The target was an outer membrane protein beta-barrel domain-containing protein from Flavobacteriia, with the sequence: MKKLVAIAVVALGSIGFAQAQEIDFGVQAGYNIANLQGDDVDDVDARNGINVGITVEYEFGPSFGLQVGAIYSQQGAEGIFLGQQSELKLDYINVPVLAKFYLGGSGFSIDAGPQIGFVVNDEVEIVEGPFSGTTSDIDAEGIDLSVGGGLTYKFREGTTLEGVSFGARYMVGVTNIYEDDSTLDDDITNQVFSFNLGYKF

The starting design was a 74-residue minibinder, with the sequence: GREEEAARRKRRRQRQIKEMFVKLTLKAVFKDMAKKLEEGGGHVSDEDLAYFMDVMRRARVYAARMAREAAADQ

Structure prediction before any mutation:
């Protein structure tokens, strides 16, 4: 596994240096609608949050590219439990590695691929009432793996908004965020739908 | 069939998510109450005690419901 990942990274890097027609550096900011697996769980609602970070996009031709990012992302869920309004905070630094498919000069592109996330904050906070502000640690798994994709529109060169992009992305976790002693447990994973604004220099 | 098994797995996952939230919320409440007792030299206000007792009542109701649901899934 480690050898395969290293080979993939070297291969992608080699393609990027030797084959890329254009390398674009950018920033991203977005709005997250984050939940845990199963959006129809009673009393569990999405946590609204932000994401912000940097991106690098390698364009290998008019139809295909690769985007890699380092994105701070506020995820988790919220709800009312034992009469307490509680927020599950799972904040990550995410490194997406996404294939991009550019749609014939239209400005639209589709992206898809894996993402690795590193936990930087993990707690439950009571957000209203006499216990407001009290937190408990989750001891979440330090690494979150996810897959997903999205659709992005980039404004054309020569317009007022040149370099600006807008998109939507859906990422679904494939690794457990929290492990409990229950013998009936399935994995509990992240689900994140985001609306993102980007700017490429 | 596949539909019934999928529904059972969904209910189990829903219970697990709720259970995690309940445990962590209860942990936060106990942590706050312990702090208030320590700061008050073993005394808390009647209001804080009432809120705590309501949380404990809700926790007992929740635990009873979970025991019934676990038995039904077996």
């Amino acid at each position: 596994m480690k050898k395969l990942v290293a080979i993939a990274v070297v291969a992608l890097g080699s393609i990027g240096f030797a084959q890329a027609q254009e390398i674009d550096f950018g920033v991203q900011a977005g709005y997250n609608i984050a939940n845990l697996q199963g959006d129809d769980v009673d009393d569990v609602d999405a946590r609204n949050g932000i994401n912000v970070g940097i991106t690098v996009e390698y364009e290998f031709g008019p139809s295909f590219g690769l985007q890699v990012g380092a994105i701070y992302s506020q995820q988790g869920a919220e709800g009312i439990f034992l009469g307490q309004q509680s927020e599950l905070k799972l904040d990550y630094i995410n490194v997406p590695v996404l294939a991009k498919f550019y749609l014939g000069g239209s400005g639209f592109s589709i992206d898809a691929g894996p993402q690795i996330g590193f936990v930087v904050n993990d707690e439950v906070e009571i957000v209203e009432g006499p216990f407001s502000g009290t937190t408990s640690d989750i001891d979440a798994e330090g690494i979150d793996l996810s897959v997903g994709g999205g659709l992005t529109y980039k404004f054309r060169e020569g317009t007022t908004l040149e370099g600006v992009s807008f998109g939507a992305r859906y990422m679904v976790g494939v690794t457990n965020i929290y492990e409990d002693d229950s013998t009936l447990d399935d994995d509990i994973t992240n689900q994140v739908f985001s609306f993102n604004l980007g700017y490429k220099f | 069939g596949r539909e019934e098994e999928a529904a059972r797995r969904k209910r189990r996952r829903q219970r697990q998510i709720k259970e995690m939230f309940v445990k962590l919320t209860l942990k936060a409440v106990f942590k706050d109450m312990a702090k208030k007792l320590e700061e008050g030299g073993g005394h808390v206000s009647d209001e804080d005690l009432a809120y705590f007792m309501d949380v404990m009542r809700r926790a007992r109701v929740y635990a009873a419901r979970m025991a019934r649901e676990a038995a039904a899934d077996q």

The site comprised several target strands and their adjoining loops. Binder helix 1 ran from an acidic region of the target, around D40, D185 and D186, across a largely nonpolar surface that included F81, L88, V124, I126 and I138. Helix 2 lay against the target loops bearing L82 and F131. All structures and outcomes described here were computed by a predictive model rather than measured, and real binding may differ.

## Round 1: L26F

According to the prediction, the L26F variant bound the target about as well as the starting design, which remained the baseline. Leucine and phenylalanine both rested against target L82. The ring found no additional partner, which suggested that leucine already covered the available surface.

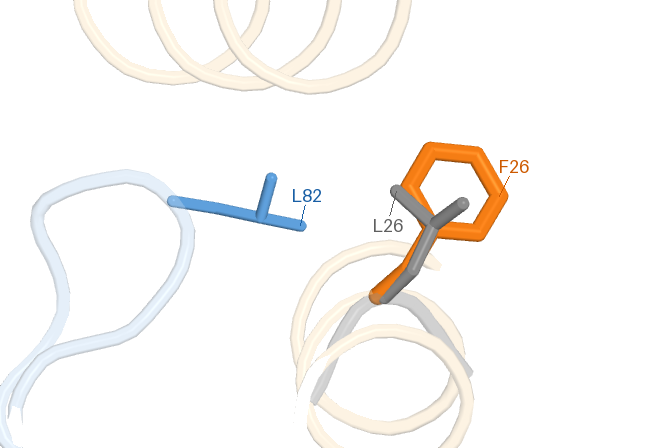
The L26F substitution beside target L82, with the old side chain in gray, the new one in orange and the target in blue. Each close-up shows one of several predicted models, with close polar atoms joined by dashes; some don't hold up in repeat predictions, and the text doesn't count them.

## Round 2: A28E

A28E in the binder, when compared with the baseline, produced looser predicted binding and was discarded. Alanine had sat against target I126, whereas the glutamate could not be placed reliably. A long, charged side chain probably suited this close, nonpolar contact poorly.

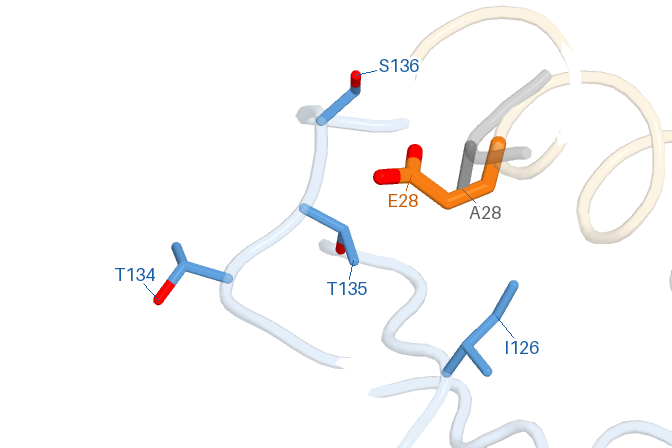
A28E, shown with target I126, T134, T135 and S136.

## Round 3: T25I

The T25I variant was assessed against the baseline, and its predicted binding was judged better. Threonine had touched target Q84 and I126 and formed a hydrogen bond to S86. Isoleucine gave up that bond and packed against target F81, Q84 and S86. Added nonpolar surface beside the F81 ring apparently outweighed the lost hydrogen bond, and T25I was carried forward.

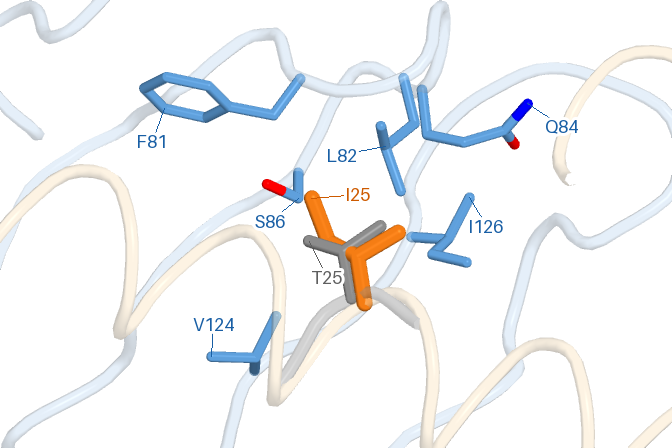
T25I among target F81, L82, Q84, S86, V124 and I126.

## Round 4: R58N

The R58N variant was predicted to bind worse than the baseline. On binder helix 2, arginine had lain along target L82 and G83, while asparagine reached only L82. The shorter side chain presumably covered too little of this loop, and R58 was retained.

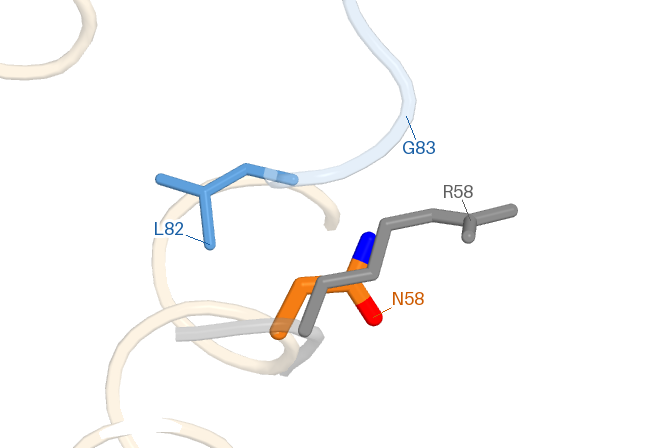
R58N next to target L82 and G83.

## Round 5: K36E and Y51W

Together, K36E and Y51W in the binder produced looser modelled binding than the baseline, and neither was kept. Binder K36 had only grazed target P130, and glutamate made no persistent contact. Tryptophan met the same target residues as tyrosine, P130 and F131, while binder A28 lost contact with target T134. The effect of the charge reversal could not be separated from that of the larger ring.

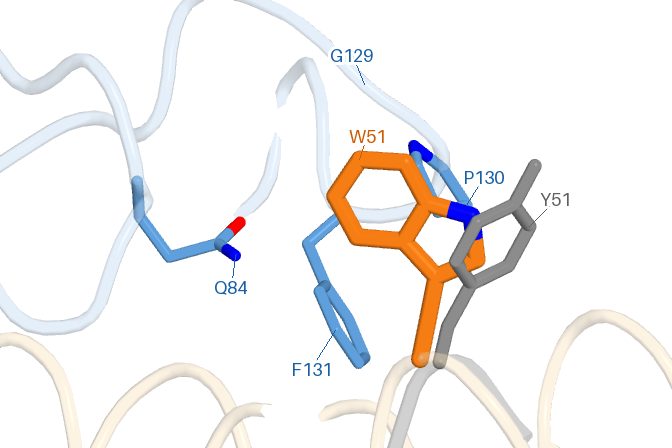
Y51W, shown with target Q84, G129, P130 and F131.

## Round 6: L24F

Set against the baseline, the L24F variant was judged better in predicted binding and replaced it. Phenylalanine preserved leucine's contacts with target V124 and I138 and the backbone hydrogen bond to S136, and it also reached D137 and Y178. Fuller packing here probably offset losses elsewhere, including the hydrogen bond from binder D32 to target T134.

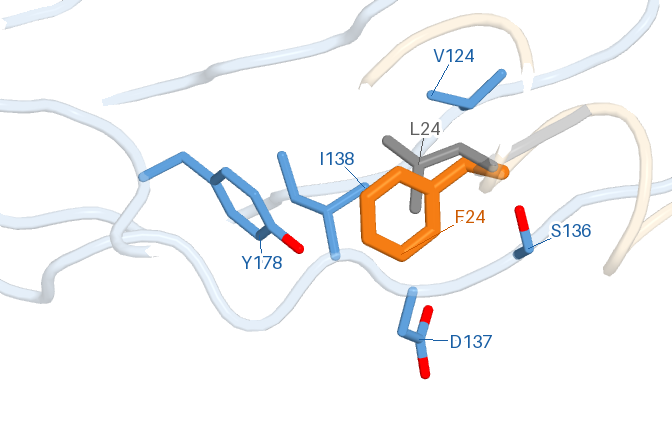
L24F among target V124, S136, D137, I138 and Y178.

## Round 7: Q16K and F24H

According to the prediction, the variant combining Q16K and F24H bound better than the baseline, and both substitutions were carried forward. Glutamine had only brushed target D185, D186 and I188. Lysine formed a hydrogen bond to the D186 backbone and lay against I188, bringing a positive charge to an acidic loop.

Histidine kept ring contacts with target V124 and I138 and formed hydrogen bonds to S136 and Y178, a plausible match for a nonpolar patch bordered by hydroxyl groups. Either substitution, or both, could have supplied the gain.

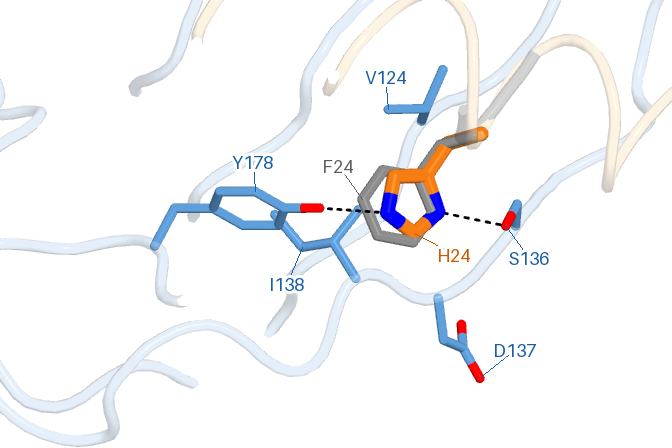
F24H, shown with target V124, S136, D137, I138 and Y178.

## Round 8: V55I

Relative to the baseline, V55I in the binder loosened the computed binding and was dropped. Isoleucine retained valine's contacts with target L82 and F131 and added Q84, while binder K31 lost its packing against target T134. These changes did not clearly explain the decline.

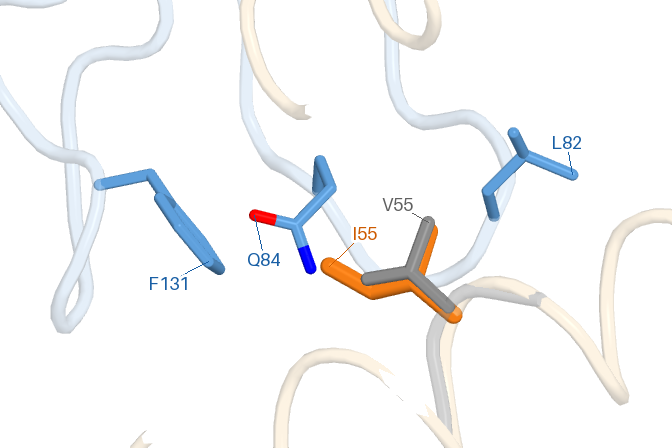
V55I beside target L82, Q84 and F131.

## Round 9: Y51N and Y62F

The variant carrying Y51N and Y62F was compared with the baseline. Its predicted binding was judged better, and both substitutions were adopted. Asparagine stayed against target P130 and F131 despite its smaller size, and binder residue 62 made only glancing contact with target L82 before and after. Elsewhere, binder R9 gained a salt bridge to target D185. The local contacts offered no clear cause, and neither substitution could be credited alone.

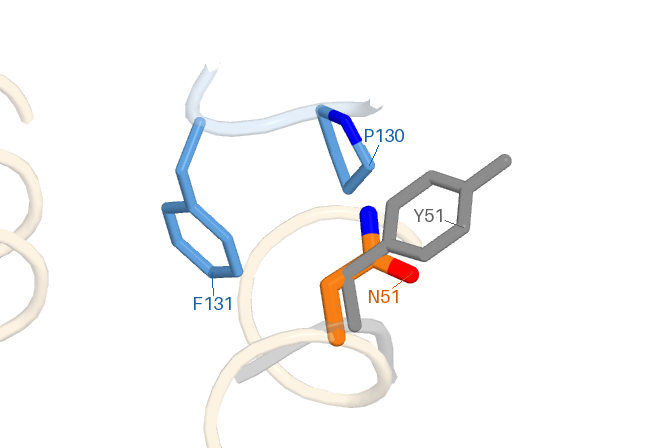
Y51N next to target P130 and F131.

## Round 10: I25R and L26M

The variant with I25R and L26M was predicted to bind far worse than the baseline, which stayed in place. Arginine kept isoleucine's target partners, reached I126, and formed hydrogen bonds to Q84, S86 and the F81 backbone. Methionine, like leucine, touched target L82.

However, binder F21 lost contact with target V44 and G79, and binder H24 lost its hydrogen bond to target S136. Accommodating a long, charged side chain may have disturbed these neighbours at a cost that the new bonds could not repay, although a contribution from L26M was not excluded.

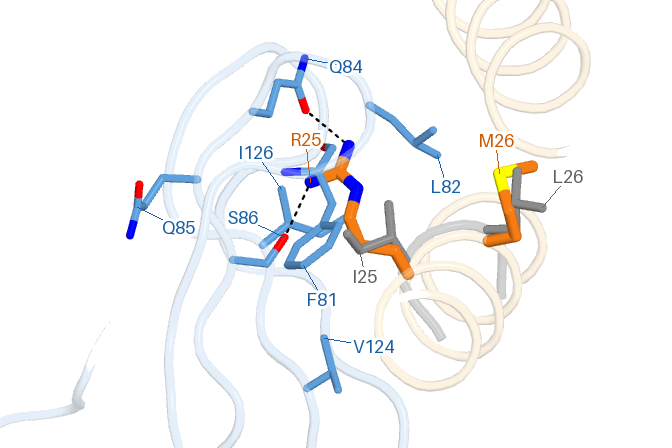
I25R and L26M among target F81, L82, Q84, Q85, S86, V124 and I126.

## Round 11: K16N

K16N in the binder produced predicted binding about equal to that of the baseline, so lysine was retained. Asparagine still formed a hydrogen bond to target D186 but lacked lysine's packing against D186 and I188. A positive charge at this position therefore appeared dispensable.

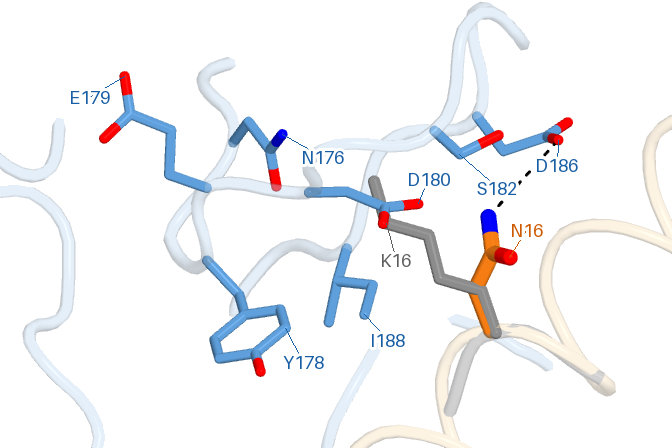
K16N, shown with target N176, Y178, E179, D180, S182, D186 and I188.

## Round 12: I25S

The I25S variant was weighed against the baseline, and its modelled binding was judged worse. Serine formed a hydrogen bond to target S86, as the original threonine had, but lost isoleucine's packing against F81, Q84 and S86. This supported the inference that nonpolar bulk mattered more here than hydrogen bonding, and binder I25 was kept.

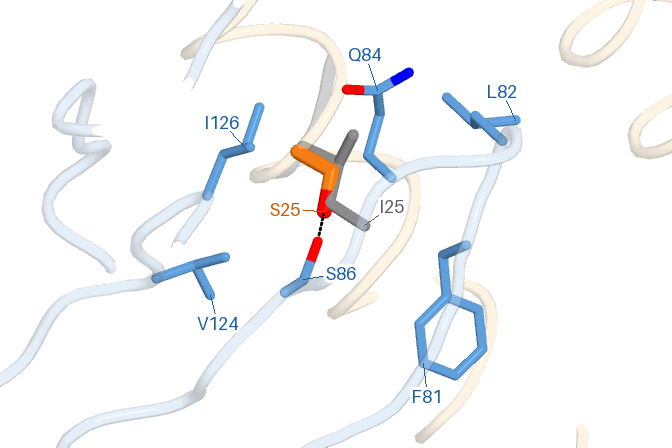
I25S among target F81, L82, Q84, S86, V124 and I126.

## Round 13: K16Y

According to the prediction, the K16Y variant bound much like the baseline, and it was not adopted. Tyrosine kept contact with target I188, reached Y178 and T183, and formed a hydrogen bond to the backbone of D180 instead of D186. This target loop seemed to offer alternative contacts of similar value.

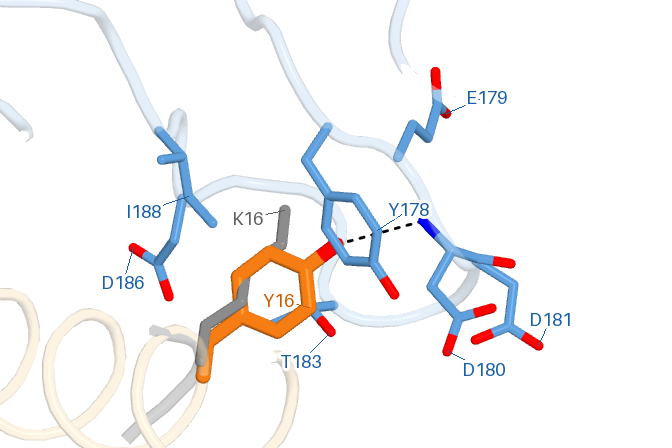
K16Y beside target Y178, E179, D180, D181, T183, D186 and I188.

## Round 14: F21L

F21L in the binder, when compared with the baseline, gave looser predicted binding. Phenylalanine had spanned target V44, A77, E78, G79, F81 and L88, of which leucine reached only F81 and L88. The broad, flat ring probably covered this surface in a way that a smaller, branched side chain could not, and F21 was retained.

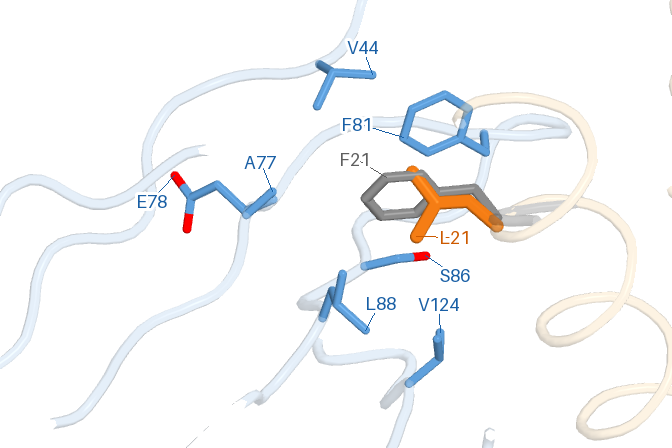
F21L among target V44, A77, E78, F81, S86, L88 and V124.

## Round 15: K23I

The K23I variant was evaluated against the baseline, and its expected binding was judged equivalent. Lysine had formed a salt bridge with target E179, whereas isoleucine found no lasting partner. The bridge apparently contributed little, as is common for charge pairs exposed to water. The baseline was unchanged.

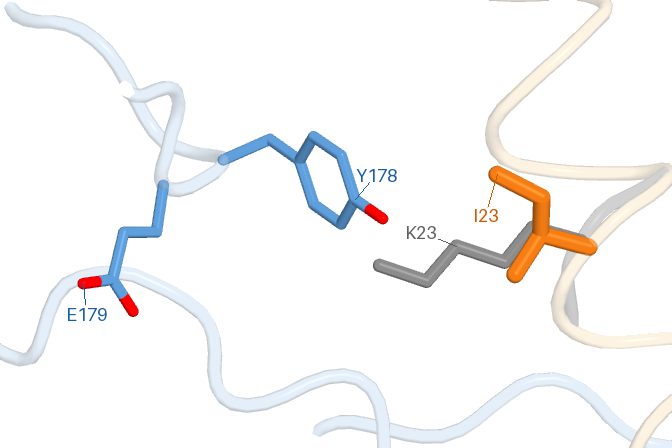
K23I next to target Y178 and E179.

## Round 16: A59R

The A59R variant was predicted to bind about as well as the baseline and was not carried forward. Alanine had rested against target L82, which arginine only skimmed. This suggested that the contact was minor and that the position had room for a longer side chain.

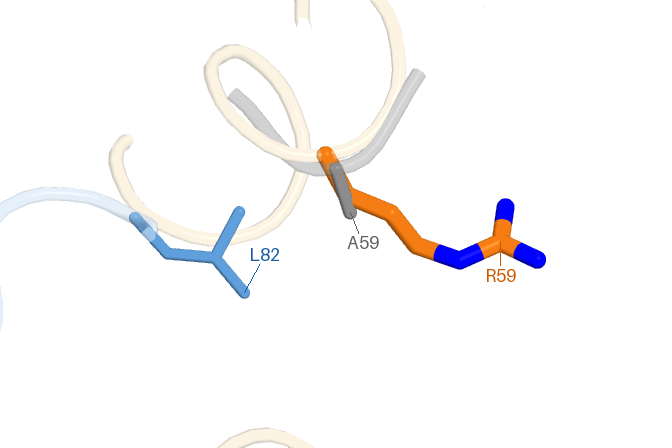
A59R beside target L82.

## The resulting design

The best design overall was the baseline established in round 9, which differed from the start by Q16K, L24H, T25I, Y51N and Y62F. It was predicted to bind far better than the starting design, and its interface was modelled with confidence.

Its sequence was: GREEEAARRKRRRQRKIKEMFVKHILKAVFKDMAKKLEEGGGHVSDEDLANFMDVMRRARVFAARMAREAAADQ

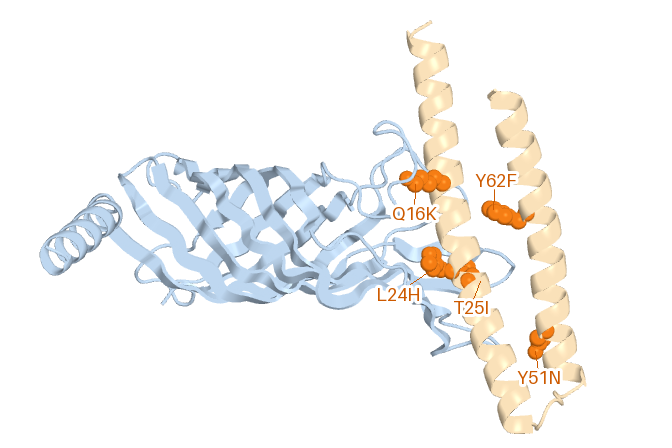
The final complex, with the target in pale blue, the binder in pale orange and the side chains that differ from the start as orange spheres.

The predictions favoured an interface carried by binder positions 21, 24, 25 and 28 on helix 1. They preferred a broad aromatic ring at 21, a branched nonpolar side chain at 25 beside target F81, and a small alanine at 28 against target I126. At 24 they favoured a ring reaching target Y178. Histidine added hydrogen bonds there, although it was tested only alongside Q16K.

On binder helix 2, the predictions preferred valine to isoleucine at 55 and the long arginine to asparagine at 58, both against target L82. Binder N51 and F62 were supported only as a pair. Basic residues on helix 1 complemented the target's acidic loops, but the lysines at 16 and 23 could each be replaced with little predicted effect, as could binder L26 and A59.

The binder changes to avoid, by these predictions, were a smaller side chain at 21, a small polar one at 25 and glutamate at 28, along with K36E combined with Y51W and, above all, I25R combined with L26M. Close packing at the centre of the site was favoured over hydrogen bonds gained at its expense.